Redesigning an antibody Fv against an HPt domain-containing protein

The target is an HPt domain-containing protein from Nitrososphaeria: MSDEFLKVATQEINDELSSITKILDSCKNDIDVSKNSDKIEQHMHKIKGLAPMMGKENVGNLAKTLDSVLKKIVSGYRVDGFYEPLSISIKQMTIAMEKTHDLGEVQVQISDIASKITD

The starting Fv, numbered sequentially along each chain: VH: QVQLVQSGAEVKKPGSSVKVSCKASGGSLSDLRVSWVRQAPGQGLEYLGWIALFNDKEKYNEKFKGRVTITADKSTSTAYMELSSLRSEDTAVYYCARGRRGEGIWSPLLHYWGQGTMVTVSS VL: DVVMTQSPLSLPVTLGQPASISCRSSQSLVDDLGYTLLYWFQQRPGQSPRRLIYKASNRASGVPDRFSGSGSGTDFTLKISRVEAEDVGVYYCMQSLDDPRTFGQGTKLEIK

Predicted structure:
């Protein structure tokens, strides 16, 4: 895999994370997240696709779970308690793009939220 | 138990509009999602769209693009569906349905249904 | 839109005998978390629909255990182990993976 591809893909992922951060800076709660969920999901979907291609499997797995929750919110589910774990996840993924960083704790937290989104 | 009570039957001319109401009793719609489904006589079920009162989001079946409007009044716990430019093929029973409240999760699925409102479009 | 196809459309059944209704989707109904977003509704004559089965195989509250759902991916079955008189009505499958939510054509169950 070429160094140029890795550099461009890394910048793309970081741009998507920055875009989500800007949206979350304007949010105060889960309702605000739900109002912006279309935009947040679009950015997360791109991270989900790109991260595994770069060997960033932990970032990709967390993005997949987050995207699954975001898709439910876009479809009309109300999910309380998502704003803070989402915010933490974005910060942790940003660190994991720069160096080896364990996402296990936040992955478990987001997976737990996702498991509760059933009928 | 929260029940959904819909407005009464309507007879309409082609080209006019109809607005059907769906009122929650024994609870509030403000933290829920309300869906609308119709059923032509002798036919199956057809999804029209939904509104989520908690975040003011709404989605419509593209088949009805521009003709269906779903709204709600949180103060009266009432949802509304308005269908414009009525045609004879819009003759149907119109149902509202809502999701279920859970622990921090509210499902938008069709857990509870109103009694239905017959709308007849004829000249 | 996801197309839902039911068979048969008319199902006459002898009282006390089993019934089986098939539903097929135009695409997989499995979401990213591995859940199958397929639902069954019952509409008795003159009544509103009611939920029978959610996520392919889970009975909704108050639904008798003679009703069961199975299937994954694109092919689904609703079974009634012993048909009772109150089971007369129309049965609909619905997918909730993608908007708009779509229903099958319905299967009319009758006692012959």
């Amino acid at each position: 895999m070429s160094d140029e591809f890795l550099k461009v893909a890394t910048q793309e992922i970081n741009d998507e994370l920055s875009s989500i951060t800007k949206i979350l800076d304007s949010c105060k709660n889960d309702i605000d997240v739900s109002k912006n969920s279309d935009k947040i999901e679009q950015h997360m979907h791109k991270i989900k696709g790109l991260a595994p291609m770069m060997g960033k499997e932990n970032v990709g797995n967390l993005a997949k779970t987050l995207d699954s929750v975001l898709k439910k919110i876009v479809s009309g589910y109300r999910v309380d308690g998502f704003y803070e774990p989402l915010s933490i996840s974005i910060k942790q993924m940003t660190i994991a793009m720069e160096k080896t960083h364990d996402l296990g704790e936040v992955q478990v937290q987001i997976s737990d939220i996702a498991s509760k989104i059933t009928d | 138990q929260v029940q959904l009570v819909q407005s009464g039957a309507e007879v309409k001319k082609p080209g006019s509009s109809v607005k059907v109401s769906c009122k929650a009793s024994g609870g509030s719609l403000s933290d829920l999602r309300v869906s609308w489904v119709r059923q032509a006589p002798g036919q199956g079920l057809e999804y029209l769209g939904w509104i989520a009162l908690f975040n003011d989001k709404e989605k419509y079946n593209e088949k009805f693009k521009g003709r269906v409007t779903i709204t709600a009044d949180k103060s009266t716990s009432t949802a509304y569906m308005e269908l414009s430019s009525l045609r004879s093929e819009d003759t149907a029973v119109y149902y509202c349905a809502r999701g279920r409240r859970g622990e921090g999760i509210w499902s938008p699925l069709l857990h509870y249904w109103g009694q239905g409102t017959m709308v007849t479009v004829s000249s | 839109d996801v197309v839902m196809t039911q068979s048969p459309l008319s199902l006459p059944v002898t009282l006390g005998q089993p019934a089986s209704i098939s539903c097929r989707s135009s695409q997989s109904l499995v979401d990213d978390l591995g859940y199958t977003l397929l639902y069954w509704f019952q509409q008795r004559p003159g009544q509103s629909p009611r939920r029978l089965i959610y996520k392919a195989s889970n009975r909704a509250s108050g639904v008798p255990d003679r009703f069961s759902g199975s299937g994954s991916g694109t092919d689904f079955t609703l079974k009634i182990s012993r048909v009772e008189a109150e089971d007369v009505g129309v049965y609909y499958c619905m997918q909730s993976l993608d908007d708009p939510r779509t229903f099958g054509q319905g299967t009319k169950l009758e006692i012959k």

Nothing here is measured; every structure and outcome is a computed prediction.

Problem. A colleague thinks VH D31E with VL Y39M/D99N binds more poorly than the starting design. Is that so?

Solution. Yes, predicted binding is weaker. VL Y39 originally hydrogen-bonds to target D119 through a hydroxyl that methionine lacks, while the other two positions have little contact. The variant cannot be placed reliably on the target, so blaming that bond is only an inference.

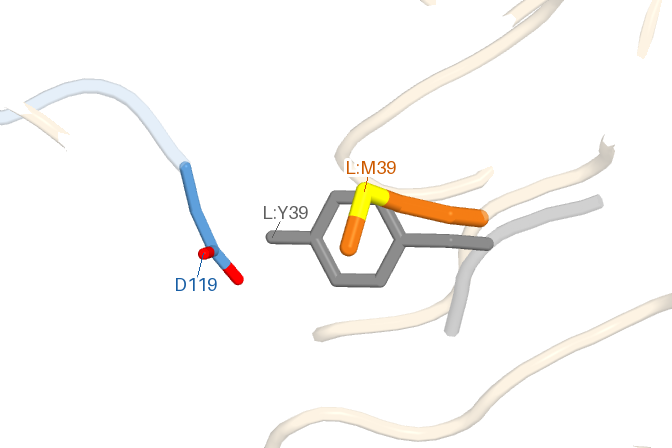
VL Y39M near target D119, with the old side chain gray, the new one orange and the target blue. Throughout, dashed lines are the polar contacts of just the one model drawn; the text follows the consensus of the predictions, so the two can differ.

Problem. Where does VH F54D/W106Y with VL Y39K stand relative to the starting design?

Solution. Ahead in the prediction, and it becomes the running best. VH D54 trades phenylalanine's packing against target I31 and R78 for a salt bridge to R78. VL K39 turns a hydrogen bond to target D119 into a salt bridge, and VH Y106 keeps the backbone bond to target R78. Charge pairing plausibly helps, though no replacement is tested alone.

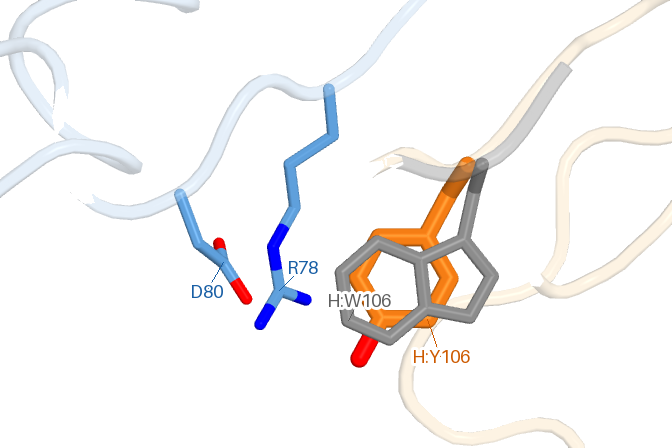
VH W106Y with target R78 and D80.

Problem. Does VH G104Y/H111R with VL D31W weaken the interaction?

Solution. No, predicted binding is essentially unaffected, and the running best stays. VL W31 gives up a salt bridge to target K72 but lies against S68, K72 and I117, perhaps an even exchange. VH Y104 keeps the backbone bond to target D80, which needs no side chain, and VH R111 makes no lasting contact.

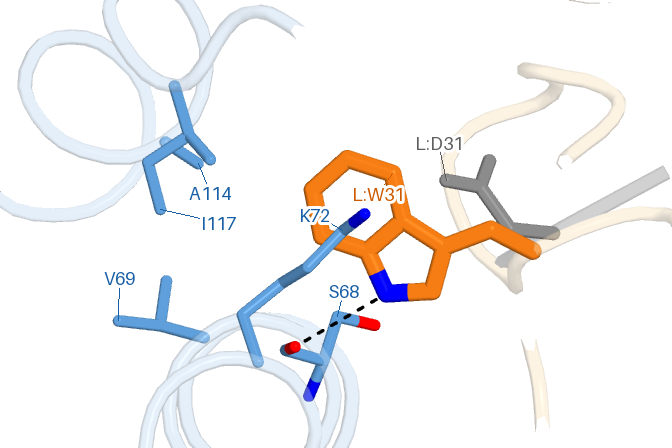
VL D31W among target S68, K72 and I117.

Problem. Choose a label for VH G104I with VL K39N/R101Y: beneficial, detrimental or neutral.

Solution. Detrimental, by prediction, so it is set aside. The short, neutral VL N39 loses target D119, and VL Y101 loses arginine's hydrogen bond to the target S75 backbone. New packing between VH I104 and target K116 apparently fails to compensate.

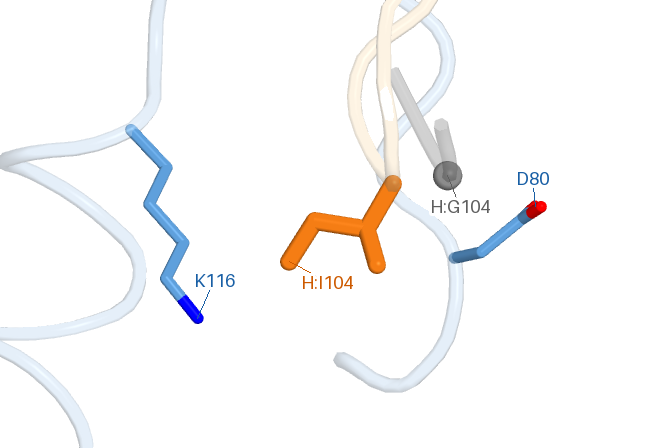
VH G104I beside target D80 and K116.

Problem. Is a colleague justified in expecting poorer binding from VL Y35N/K39Y/D99S?

Solution. No, predicted binding is far stronger, making this the running best. The restored VL Y39 hydrogen-bonds to target D119, VL N35 and S99 shed marginal contacts, and VL K55 gains a bond to the target I117 backbone. These modest changes do not readily explain so large a gain, but they caution against crediting VL K39 for the earlier one.

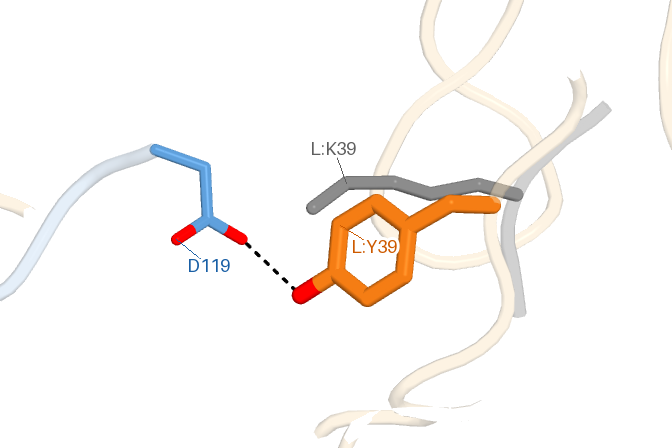
VL K39Y with target D119.

Problem. Where does VH D54F/E103N with VL L37E rank against the running best?

Solution. Far behind in predicted binding. VL E37 gains a salt bridge to target K72, but VH F54 forfeits the one to target R78, and VH R33 and W50 lose their contacts with target G76. VH position 103 has no stable contact either way. Losing the aspartate is the likeliest cause.

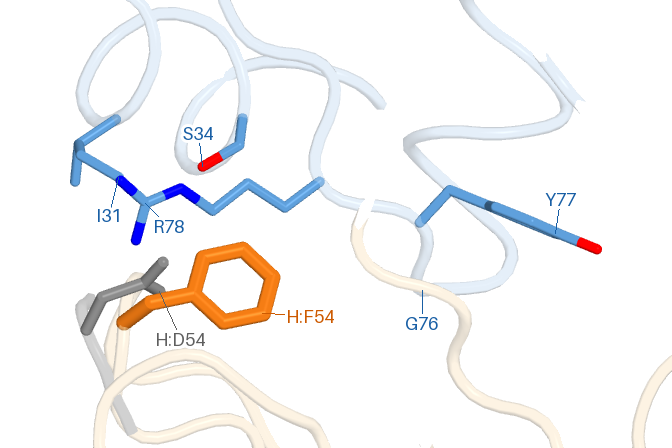
VH D54F near target I31, G76 and R78.

Problem. Does VH D54E/S107G with VL R101L weaken the interaction?

Solution. Yes, the predicted weakening is large. VH E54 keeps the negative charge yet only grazes target R78, suggesting that side-chain length matters too. VH G107 largely loses serine's packing against target Y77, and VL L101 has no side-chain donor for the target S75 backbone. Any of these losses could contribute.

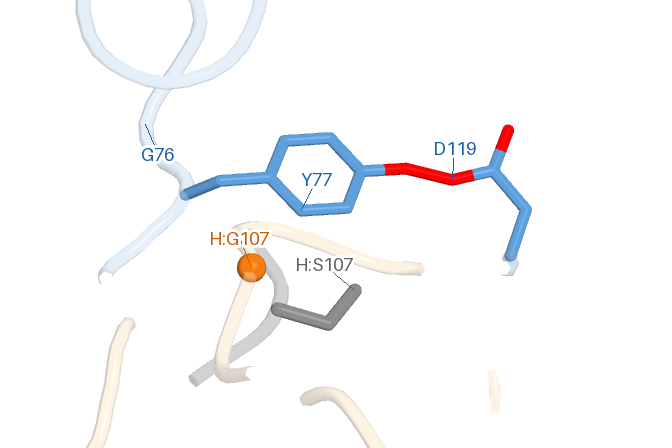
VH S107G with target G76, Y77 and D119.

Problem. Is VH W50N/I105Y/P108L beneficial, detrimental or neutral?

Solution. Strongly detrimental, as computed. VH Y105 adds hydrogen bonds to target T118 and D119, and VH L108 still rests against target G76 and Y77. However, VH N50 exchanges tryptophan's broad packing for a bond to the target S75 backbone, while VL Y39 and Y54 lose interactions with target D119. The new bonds may come at the expense of better ones.

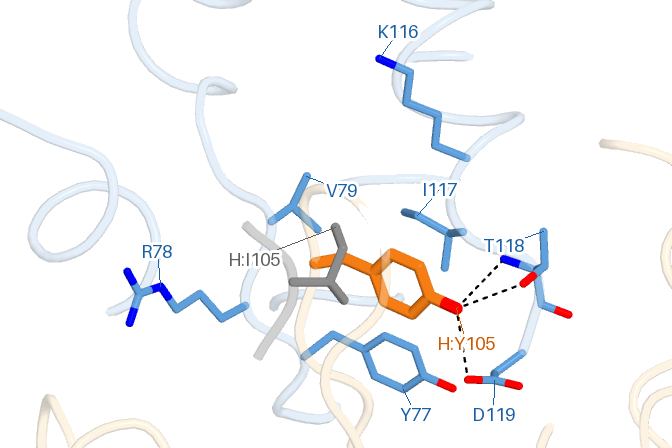
VH I105Y among target Y77, V79, I117, T118 and D119.

Problem. A colleague suspects that VH K57S/Y106Q with VL L33F binds less well. Do you agree?

Solution. The prediction does, by a wide margin. Serine lacks the reach and charge with which VH K57 engages target S34, S37 and D38. VH Q106 keeps the backbone bond to target R78 but loses D80. Broader packing by VL F33, now reaching target K72 and I117, seems insufficient repayment.

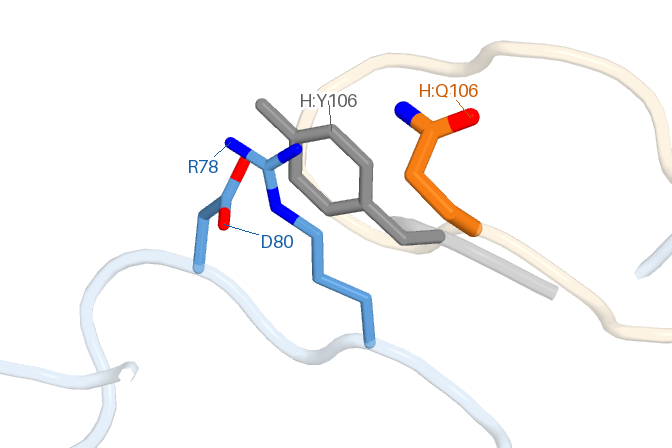
VH Y106Q with target R78 and D80.

Problem. Where would you place VH D31S/K59D/P108L relative to the running best?

Solution. Far behind, with no dependable predicted complex. VH K59 had paired with target D38, so an aspartate there could repel it. VH P108 had rested against target G76 and Y77, and its ring may also shape the loop, whereas VH D31 only brushed target R78. Both explanations remain tentative.

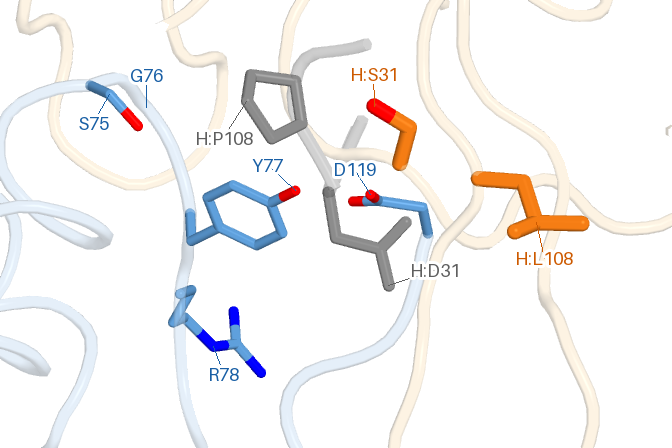
VH P108L/D31S laid onto the earlier design's pose, near target G76, Y77 and R78.

Problem. Does VH D54F/N55L/L109F loosen the interaction?

Solution. Yes, greatly, in the prediction. VH L55 and F109 add packing against target S34 and Y77 respectively, but the bond from VH N55 to the target I31 backbone disappears. VH F54 again loses the salt bridge to target R78, and the same contacts with target G76 vanish. This recurrence strengthens the case for aspartate without isolating it.

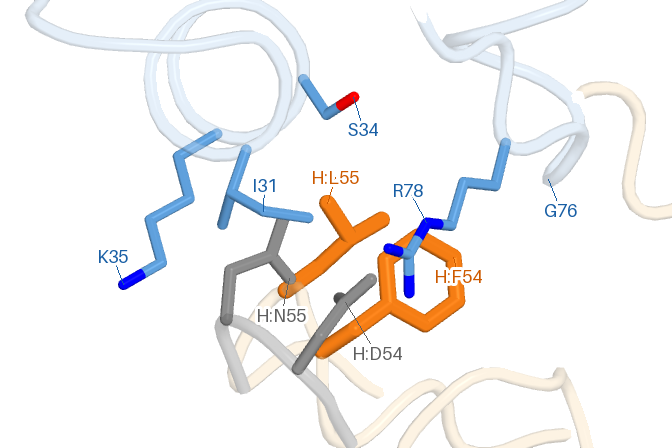
VH N55L/D54F beside target I31, S34, K35 and R78.

Problem. Which label suits VH N55S with VL D31N/L37D: beneficial, detrimental or neutral?

Solution. Beneficial, by prediction, and it becomes the running best. The salt bridge to target K72 passes from VL position 31 to VL D37, while VH S55 stays against target K35 but drops the bond to the I31 backbone. The acid may be better placed, although the contacts alone do not establish why this design improves.

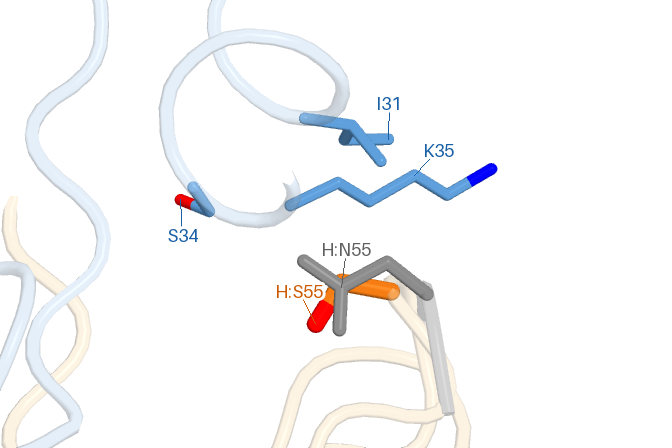
VH N55S near target I31, S34 and K35.

Problem. Is it true, as a colleague thinks, that VH S55P/I105L with VL L33D binds more poorly?

Solution. Yes, predicted binding is far poorer. VH I105 spans target Y77, V79, K116 and I117, whereas leucine, branched differently, meets only I117 and T118. VL D33 loses most of its contact with target S68. Proline at VH 55 may distort its loop, since the neighboring VH D54 and K57 both lose their salt bridges.

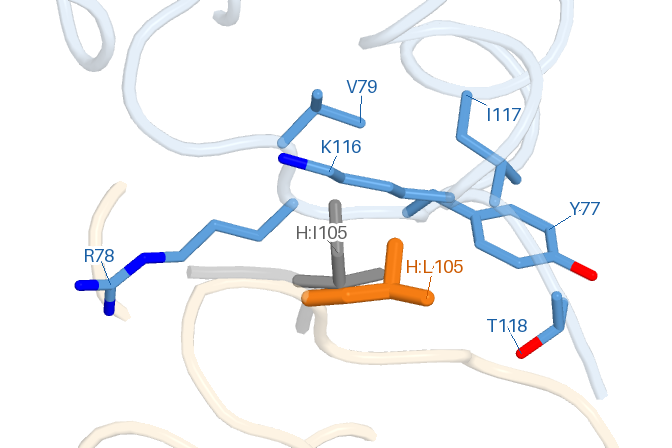
VH I105L among target Y77, V79, K116, I117 and T118.

Problem. Where does VH K57F/P108L with VL K55V stand against the running best?

Solution. Far behind, as modelled. VH F57 abandons the polar bonds to target S34, S37 and D38, VL V55 loses the bond to the target I117 backbone, and VH L108 loses target Y77. Neither hydrophobic substitute for lysine can donate a side-chain hydrogen bond, which probably contributes.

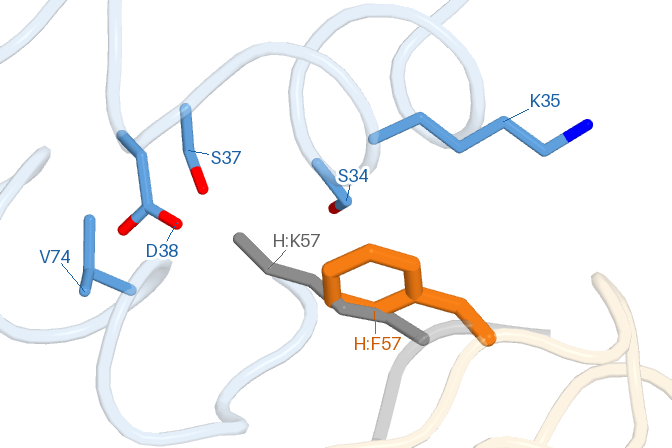
VH K57F with target S34, K35, S37 and D38.

Problem. Does VH K59Y with VL D32Q/Y54R weaken the interaction?

Solution. Yes, predicted binding falls sharply, and no trustworthy arrangement emerges. Previously VH K59 paired with target D38, VL D32 paired with target K48 and K71, and VL Y54 lay against target D119. Neutralizing salt-bridge partners on both chains is a plausible, unconfirmed cause.

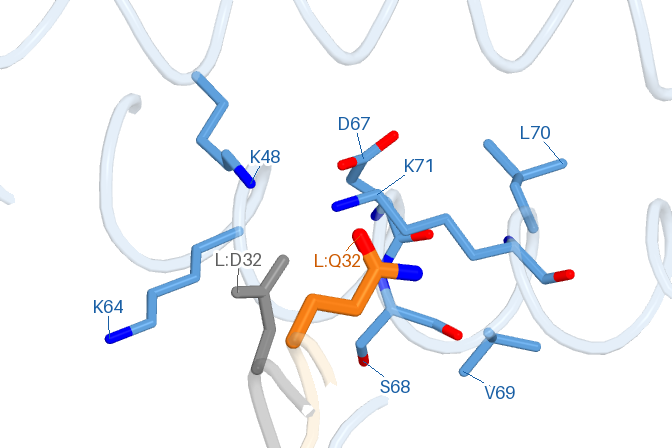
VL D32Q laid onto the earlier design's pose, near target K48, D67, S68 and K71.

Problem. Would you call VH K57T/I105T with VL L33Q beneficial, detrimental or neutral?

Solution. Detrimental in the prediction. VH T57 loses lysine's bonds to target S34, S37 and D38, and the smaller VH T105 retains packing only with target I117. New bonds from VL Q33 to target S68 and from VH D31 to target R78 may soften the loss.

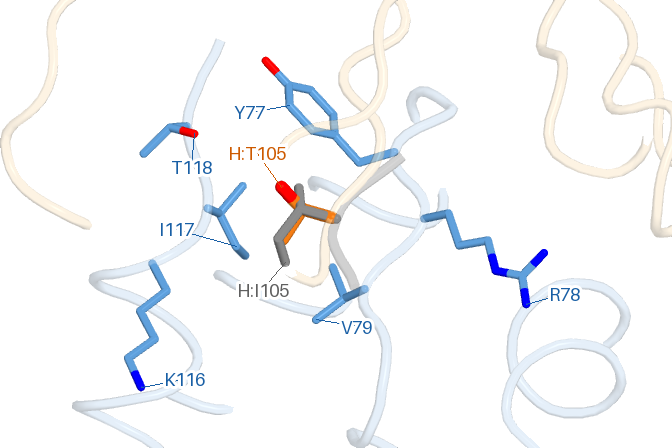
VH I105T among target Y77, V79, K116 and I117.

The overall best carries VH F54D/N55S/W106Y and VL D31N/Y35N/L37D/D99S, with VL 39 back to tyrosine, and is predicted to bind far better than the start.

Its sequence: VH: QVQLVQSGAEVKKPGSSVKVSCKASGGSLSDLRVSWVRQAPGQGLEYLGWIALDSDKEKYNEKFKGRVTITADKSTSTAYMELSSLRSEDTAVYYCARGRRGEGIYSPLLHYWGQGTMVTVSS VL: DVVMTQSPLSLPVTLGQPASISCRSSQSLVNDLGNTDLYWFQQRPGQSPRRLIYKASNRASGVPDRFSGSGSGTDFTLKISRVEAEDVGVYYCMQSLDSPRTFGQGTKLEIK

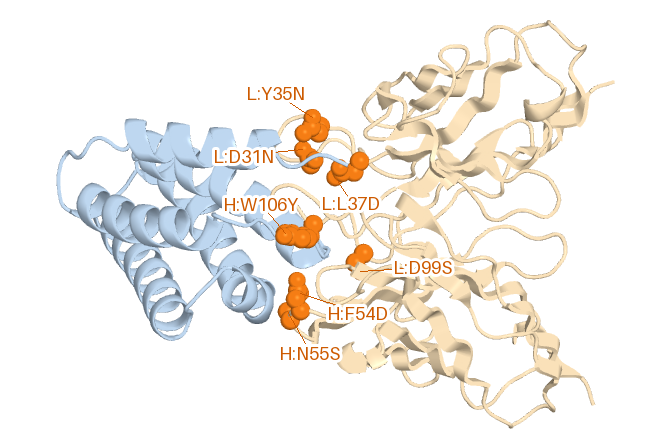
The final complex, with the target pale blue, the binder pale orange and side chains that differ from the start as orange spheres.

Although replacements are always tested in groups, the predictions favor well-placed complementary charges: aspartate at VH 54 for target R78, lysines at VH 57 and 59 for target D38, and aspartates at VL 32 for target K48 and K71 and at VL 37 for target K72.

They also favor a VH loop that pairs its backbone with target R78 and D80, with isoleucine at VH 105 against target Y77, V79, K116 and I117, an aromatic at VH 106 and proline at VH 108. Around it, VH W50 covers target S75 and G76, VL R101 bonds to the target S75 backbone, and VL Y39 and Y54 meet target D119. They argue against removing these charge pairs, lengthening VH D54, reshaping VH I105, or trading established polar bonds for extra hydrophobic bulk.